# Designing a minibinder against a gene transfer agent family protein

The target is a gene transfer agent family protein from Devosiaceae.

Target sequence: MANPIKGEVELEAGDQVYTLRLSVNAIVELEDALGIGINQIAGKFSDTANMRLGDWRTMLWAALRDRHPETSMEMAGDVLTEAGVPAVVAALGQAMQLAFPTAKKEPDRPSRARKRAGTG

Starting binder: SEKELLKAQLEFGRNMHEFATNLLRAQGDNEESRRLMRKYRRIYRRMRARILKRLRRVEEAEQ

Co-folded model of the target and the binder:
Amino acid sequence: MANPIKGEVELEAGDQVYTLRLSVNAIVELEDALGIGINQIAGKFSDTANMRLGDWRTMLWAALRDRHPETSMEMAGDVLTEAGVPAVVAALGQAMQLAFPTAKKEPDRPSRARKRAGTG
Amino acid sequence: SEKELLKAQLEFGRNMHEFATNLLRAQGDNEESRRLMRKYRRIYRRMRARILKRLRRVEEAEQ
Repeated sequence: MANPIKGEVELEAGDQVYTLRLSVNAIVELEDALGIGINQIAGKFSDTANMRLGDWRTMLWAALRDRHPETSMEMAGDVLTEAGVPAVVAALGQAMQLAFPTAKKEPDRPSRARKRAGTG
Repeated sequence: SEKELLKAQLEFGRNMHEFATNLLRAQGDNEESRRLMRKYRRIYRRMRARILKRLRRVEEAEQ
């Protein structure tokens, strides 16, 4: 049972349900598997139209290992096949958003100033 | 379903770009982080434009 407060996302694959989470440990494993650092991963994965199936499989593998520590790269490939690429991409995107949310931090955002400081 | 894949890619790219922006800001305001931020913004904008164009074509074909 996935807990979104913990950054967990469920992914259905056949009659199985997997829990994905992109913890710091998952990111370290992703770095090790790809042989590049987090800045380079951020750039590479931002260009989603040019990502290869192996890139998606590797990210899925890293995300699975948090709750499914016995996951091999071959098992991640099987999950990718069974769930389908669109579902995996969507679930990994949700896991990324939950792991590194940006919406709650910069109080210098002027939405209050434009509205609450007497603006309309 | 090509439409589902395109929508998923678009959302993933947006989430990854937000992550990249926050990551670079956390590394401080210096010439290298500003250069990388400009680079990744260009990559993101190009990716977004390509996916939106393809998504529009798919949606027009459904009409």

All structures and binding effects here are computed, not measured.

## Leu24Tyr

What happens to affinity when Leu24Tyr enters the binder? Predicted affinity holds steady. On helix 1, leucine only grazes target Asn39, whereas tyrosine rests against it and hydrogen-bonds to its backbone. Binder Gln9 meanwhile loses its hydrogen bond to target Thr48, perhaps offsetting the gain. The starting design remains the running best.

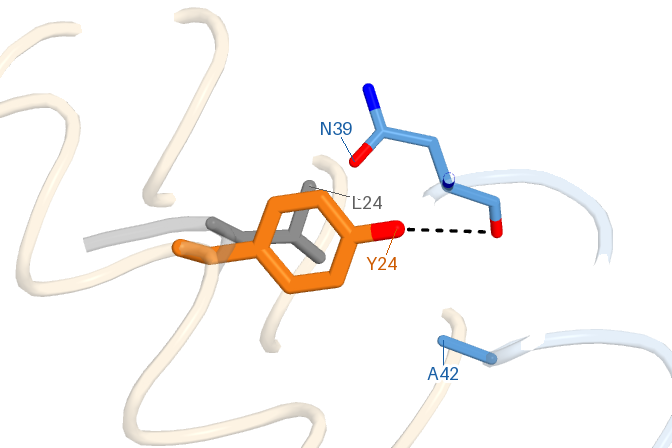
Leu24Tyr beside Asn39 and Ala42, with the old side chain gray, the new one orange and target residues blue. Here and below, any dashes link polar atoms that lie close in one sampled model; the discussion ignores those that don't recur across predictions.

## Leu5Trp and Tyr40His

Is the binder improved by Leu5Trp with Tyr40His? It appears not; predicted binding worsens. Trp5 spreads from target Pro86 onto Val85 and Val89, but His40, on helix 2, lacks tyrosine's hydrogen bond to the target's Asn39 backbone. Either substitution could be responsible, and neither is kept.

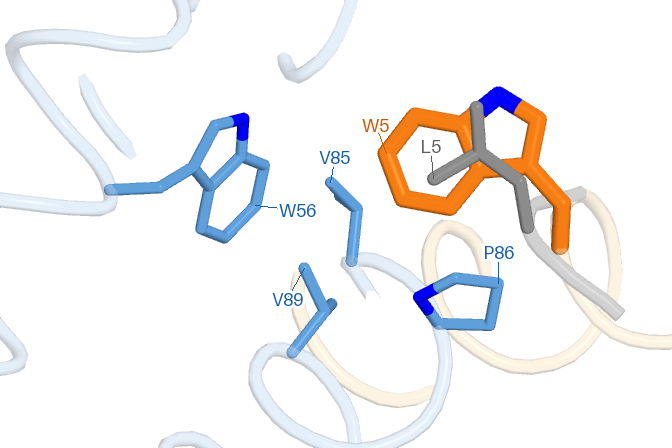
Leu5Trp near target Val85, Pro86 and Val89.

## Leu5Ile, Ala8Ile, Leu23Lys and Ile43Met

Do Leu5Ile, Ala8Ile, Leu23Lys and Ile43Met give the target a stronger partner? No, a much weaker one is predicted, with no reliable bound arrangement. Isoleucine may crowd the spot where Ala8 meets target Val89 and Ala90, and Lys23 brings charge to a contact with nonpolar target Ile38. The causes cannot be separated.

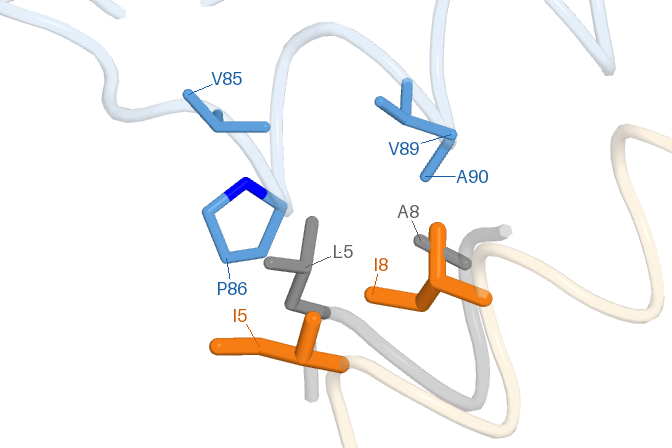
Ala8Ile and Leu5Ile with target Val85, Pro86, Val89 and Ala90.

## Asn15Thr and Phe19Tyr

Do Asn15Thr and Phe19Tyr leave affinity intact? Yes, predicted affinity is essentially intact. Thr15 trades asparagine's hydrogen bond to the target's Gly93 backbone for one to Gln97, and also touches Met96. Tyr19 keeps phenylalanine's target neighbors, Ile38, Ala42, Met96 and Phe100. The pair is tolerated but not adopted.

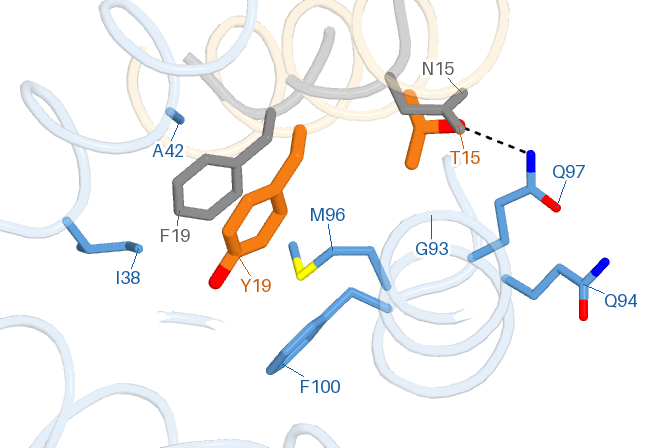
Phe19Tyr and Asn15Thr among target Ile38, Gly93, Met96, Gln97 and Phe100.

## Asn15Asp, Ala20Phe, Asn22Gly and Tyr40Trp

Is the interaction likely to be reinforced by Asn15Asp, Ala20Phe, Asn22Gly and Tyr40Trp? No, it is predicted to be severely undermined, and the binder cannot be placed with confidence. Aspartate's side chain cannot donate Asn15's hydrogen bond, larger rings may crowd target Ala42 and Gly43, and glycine tends to loosen helices. Any of these could contribute.

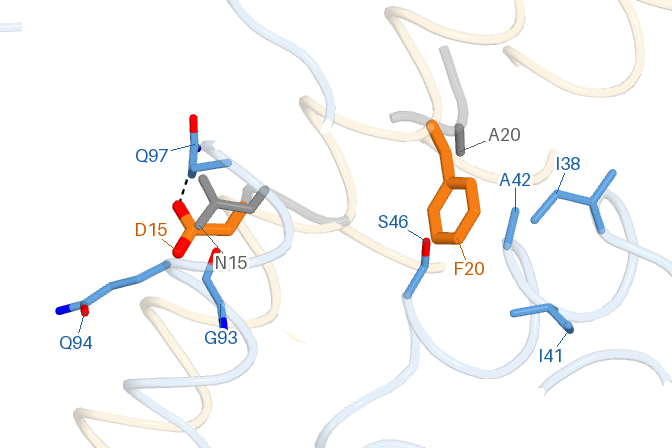
Asn15Asp and Ala20Phe near target Ala42, Gly93 and Gln97.

## Phe12Tyr

What does Phe12Tyr do to affinity? Predicted affinity falls. Binder Phe12 sits in a largely nonpolar pocket formed by target Phe45, Thr48, Trp56, Met59, Leu92 and Gly93. Tyrosine hydrogen-bonds to the Phe45 backbone but loses the packing against Phe45 and Thr48. The new bond probably fails to repay the cost of accommodating a hydroxyl, so phenylalanine stays.

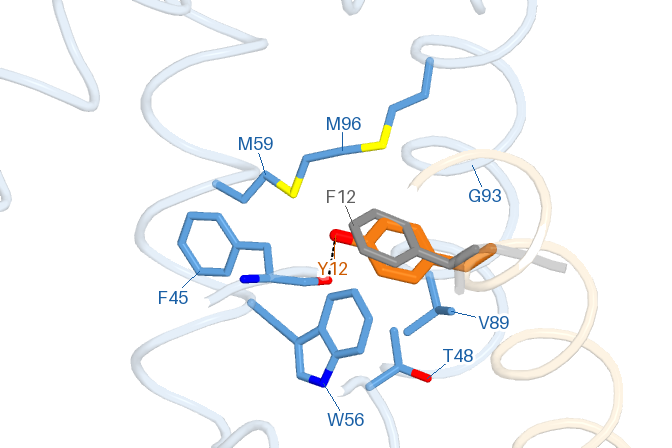
Phe12Tyr among target Phe45, Thr48, Trp56 and Met59.

## Leu5Gln

Does Leu5Gln improve the binder? It appears not; modelled binding worsens. Near the start of helix 1, glutamine keeps leucine's contact with target Pro86 and adds Val85, so lost contacts do not explain the result. A polar amide may simply suit this nonpolar patch less well. The starting design is still the running best.

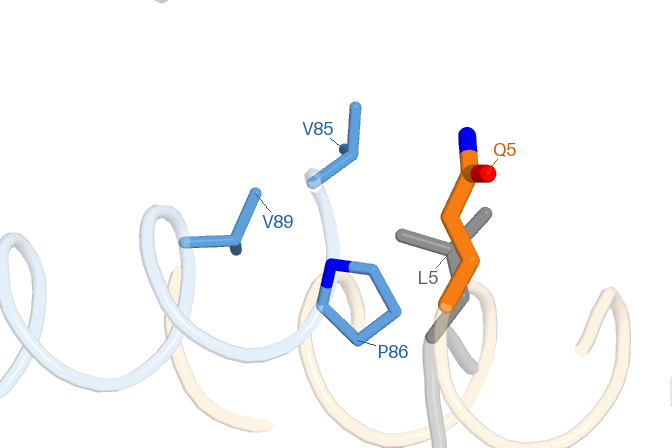
Leu5Gln beside target Val85, Pro86 and Val89.

## Glu4Val, Ala8Trp, Phe12His and Arg50Thr

Would Glu4Val, Ala8Trp, Phe12His and Arg50Thr make a stronger partner? No, the prediction is a far weaker one, with no dependable binding position. Binder residues 4 and 50 hardly reach the target. Likelier culprits are the bulky Trp8 facing target Val89 and Ala90 and the more polar His12 in the pocket, though neither is tested alone.

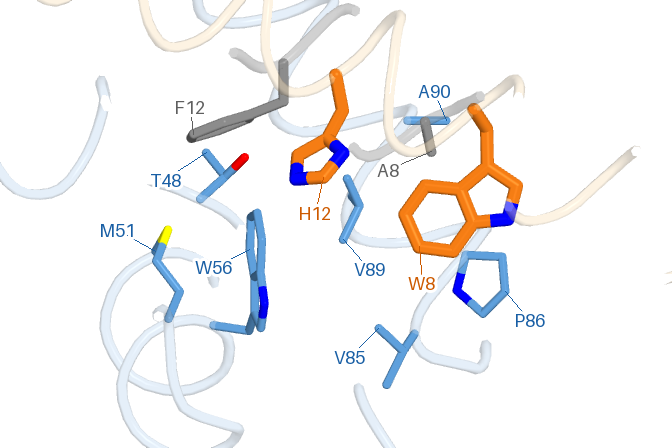
Phe12His and Ala8Trp near target Trp56, Val89 and Ala90.

## Asn15Ile

Does Asn15Ile leave affinity where it is? No, predicted affinity increases greatly. Asparagine hydrogen-bonds to the target's Gly93 backbone and lies against Gln97; isoleucine gives up the bond and packs against both residues. Glycine leaves the surface of the target helix exposed, and covering it with a nonpolar side chain is plausibly worth more than the bond. This variant becomes the running best.

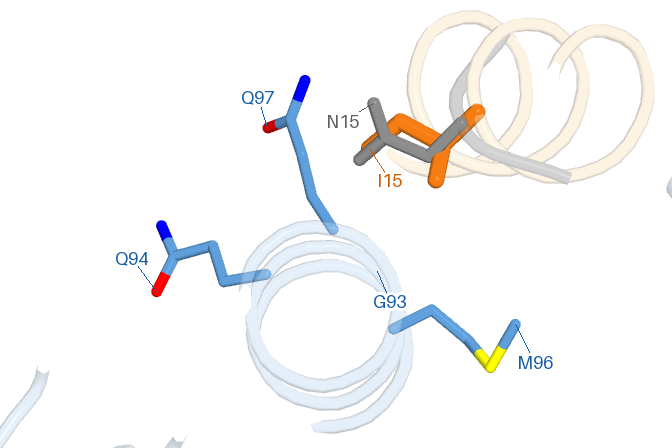
Asn15Ile facing target Gly93, Met96 and Gln97.

## Leu5Lys, Gly13Asn, Met16Ile and Leu23Ser

Are Leu5Lys, Gly13Asn, Met16Ile and Leu23Ser likely to reinforce the interaction? No, they are predicted to undermine it badly, leaving no credible complex. Both leucines give way to polar residues at nonpolar contacts. Branched isoleucine may also fit poorly where flexible Met16 lies among target Ala42, Phe45, Ser46 and Met96. The blame cannot be apportioned, and the variant is dropped.

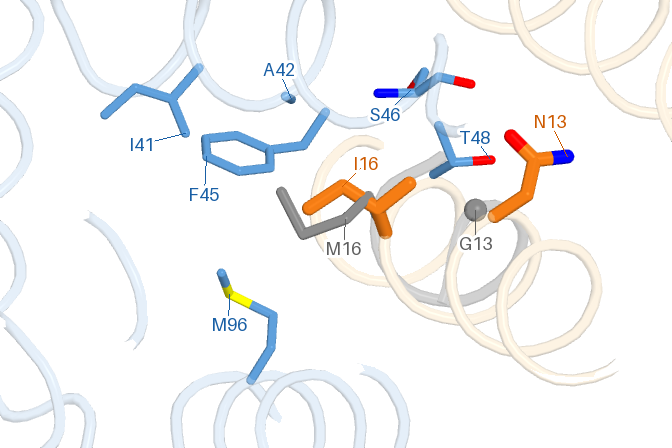
Met16Ile and Gly13Asn near target Ala42, Phe45, Ser46 and Met96.

## Phe19Ile and Ile43Asn

What happens to affinity with Phe19Ile and Ile43Asn? Predicted affinity rises. Ile19 lets go of target Ile38 but keeps Ala42, Met96 and Phe100, while Asn43 on helix 2 still touches target Asp47. Binder Phe12, Met16 and Leu23 gain target Met51, Ile41 and Phe100, respectively. The smaller Ile19 may let helix 1 settle closer, or asparagine may better suit an acidic neighbor. Both substitutions join the running best.

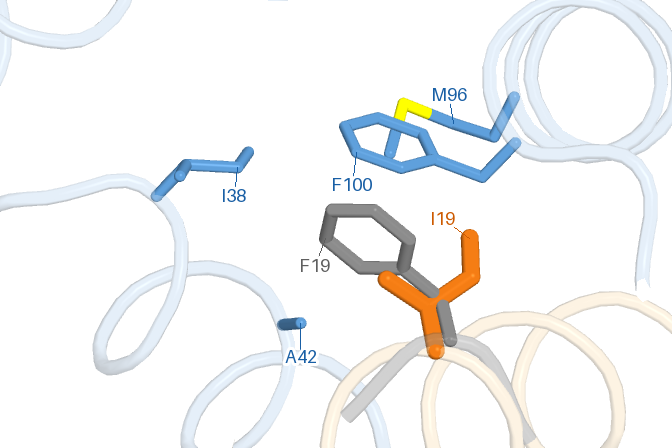
Phe19Ile among target Ile38, Ala42, Met96 and Phe100.

## Met16Lys and Tyr40Asn

Is the binder improved by Met16Lys and Tyr40Asn? It appears not; predicted binding worsens sharply. Lys16 hydrogen-bonds to the target's Ala42 backbone but abandons methionine's contacts with Ile41, Ser46 and Met96. Asn40 loses tyrosine's hold on target Gly43. Burying a charge and removing a ring could both be costly, and neither change is kept.

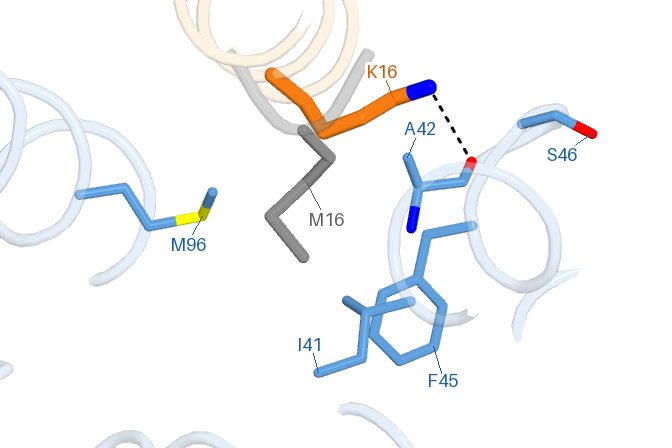
Met16Lys among target Ile41, Ala42, Phe45, Ser46 and Met96.

## Phe12Asp, Ala20Gly, Met47Val and Arg50Lys

Do Phe12Asp, Ala20Gly, Met47Val and Arg50Lys yield a stronger partner than the running best? No, a far weaker one is predicted, and where it would sit is uncertain. A carboxylate in the nonpolar Phe12 pocket is the chief suspect. However, shortening binder Ala20 and Met47 could also cost their contacts with target Ala42 and Asp47.

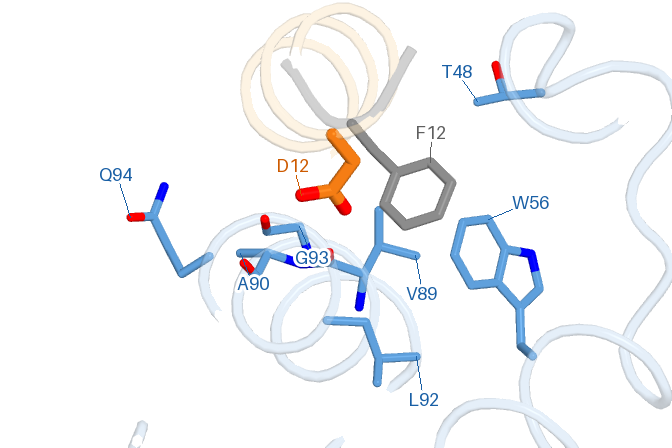
Phe12Asp, laid onto the earlier design's pose, near target Trp56, Val89, Leu92 and Gly93.

## Phe12Leu and Tyr44Met

Does affinity survive Phe12Leu with Tyr44Met? No, predicted affinity drops steeply. Leu12 touches only target Thr48 and Val89, losing the rest of the pocket, including Phe45, Trp56 and Met59. On helix 2, Met44 loses tyrosine's contact with target Ser46. Hydrogen bonds gained elsewhere do not rescue the variant.

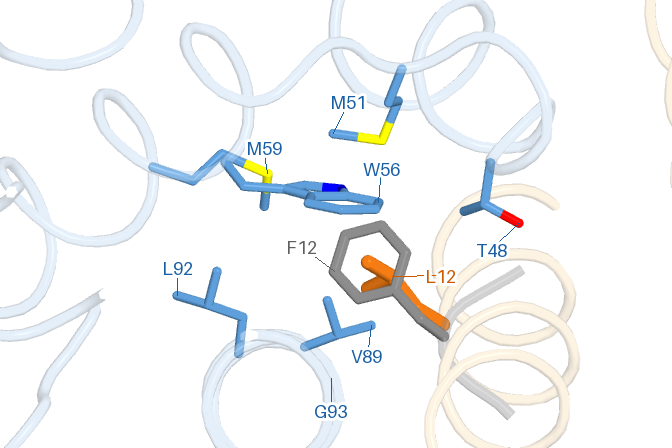
Phe12Leu, from the paired variant, with target Thr48, Trp56, Met59 and Val89.

## Phe12Leu

Is Phe12Leu alone likely to reinforce the interaction? No, it is predicted to be heavily undermined. Leucine again reaches only target Thr48 and Val89, so this substitution suffices for a large loss without Tyr44Met. Being nonpolar is apparently not enough: the pocket seems to need the reach and flat face of a phenyl ring. Phe12 stays.

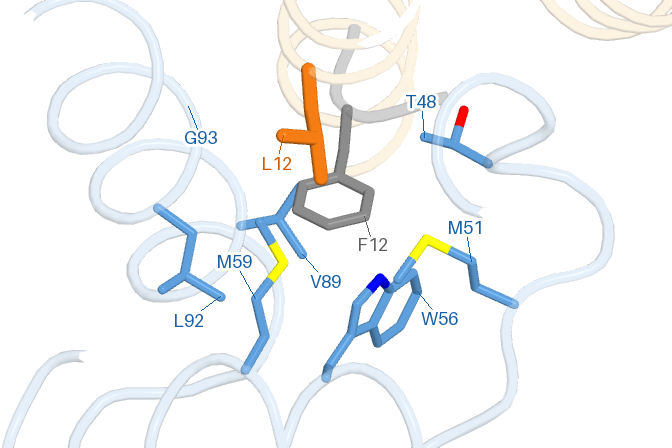
Phe12Leu with target Thr48, Trp56, Met59 and Val89.

## Leu23Phe, Ile51His, Leu52Arg and Arg57Glu

How does affinity respond to Leu23Phe, Ile51His, Leu52Arg and Arg57Glu? Predicted affinity rises. Phe23 keeps leucine's target partners, Ile38, Asn39 and Phe100, and may cover them more fully. His51 rests on target Ala49, whereas isoleucine only brushed Thr48. Binder positions 52 and 57 make no lasting target contact before or after. No single substitution can be credited, and all four enter the running best.

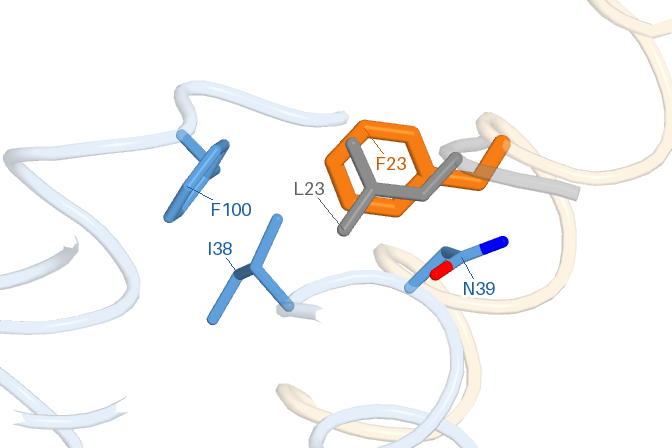
Leu23Phe against target Ile38, Asn39 and Phe100.

## Glu18Arg

Is the binder improved by Glu18Arg? It appears not; predicted binding hardly changes. Glutamate skims target loop residues Thr102 and Ala103, and arginine leans on Thr102. That a charge reversal matters so little suggests a peripheral position. Glu18 is retained.

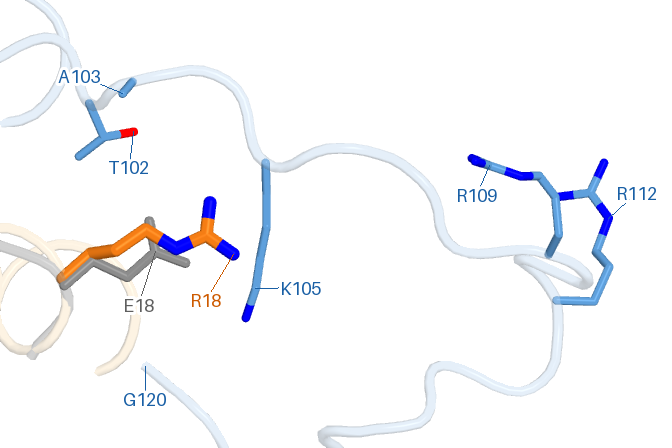
Glu18Arg near target Thr102 and Ala103.

## Ala20Asn and Arg52Ala

Do Ala20Asn and Arg52Ala give the target a stronger partner? No, a weaker one is predicted. Asn20 adds target Gly43 to alanine's contact with Ala42, but binder Asn43 and Tyr44 lose target Asp47 and Ser46. The larger residue may nudge helix 2 away. Position 52 stays clear of the target, though an indirect effect is possible. Neither substitution is kept.

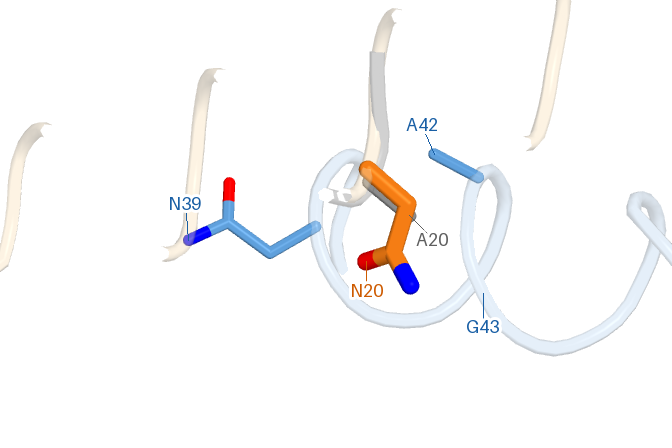
Ala20Asn beside target Asn39, Ala42 and Gly43.

## Ile15Asn, Ile19Phe, Phe23Leu and Arg45Gln

Do Ile15Asn, Ile19Phe, Phe23Leu and Arg45Gln leave affinity intact? No, predicted affinity drops a long way. The first three restore starting residues, while binder position 45 has no stable target contact. Asn15 regains its hydrogen bond to target Gly93 but loses Met96, Phe19 trades target Thr102 for Ile38, and Leu23 loses target Phe100. The result fits the earlier gain from Ile15, without isolating it.

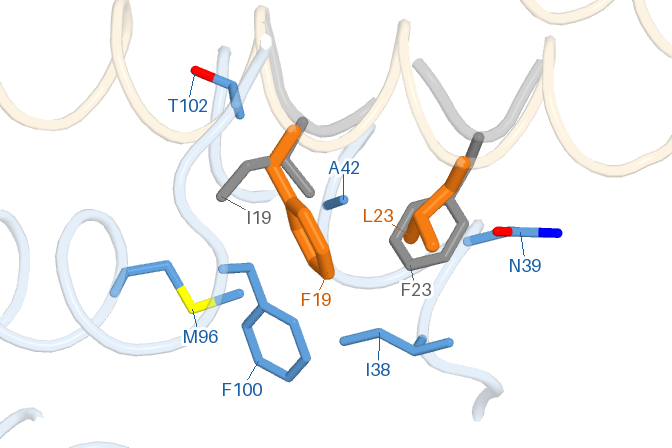
Ile19Phe and Phe23Leu near target Ile38, Asn39, Met96, Phe100 and Thr102.

## What the target wants from a binder

The best design overall carries Asn15Ile, Phe19Ile, Leu23Phe, Ile43Asn, Ile51His, Leu52Arg and Arg57Glu. It has a confidently modelled interface and is predicted to bind far better than the starting design.

Final binder: SEKELLKAQLEFGRIMHEIATNFLRAQGDNEESRRLMRKYRRNYRRMRARHRKRLREVEEAEQ

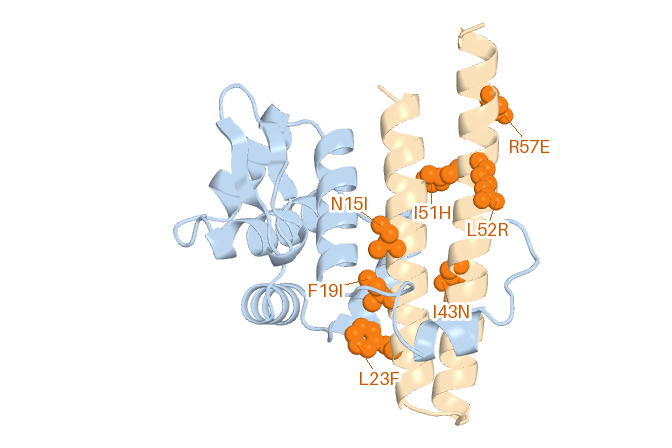
The final complex, with the target pale blue, the binder pale orange and side chains that differ from the start as orange spheres.

The predictions favor a largely nonpolar face on binder helix 1. The clearest preferences, each supported by a single substitution, are Phe12 in the pocket lined by target Phe45, Trp56 and Met59, Ile15 over target Gly93, and Leu5 at target Pro86.

Evidence from combined substitutions is less direct. It favors Met16 beside target Phe45 and Met96, Ile19 and Phe23 around target Phe100, and small alanines at binder positions 8 and 20. Helix 2 contributes Tyr40, Asn43, Tyr44, Met47 and His51 along the target stretch from Gly43 to Ala49, where some polarity appears acceptable.

The predictions argue against shrinking or hydroxylating Phe12 and, less directly, against placing charge in the nonpolar face or enlarging those alanines. They also discourage giving up close packing for a hydrogen bond.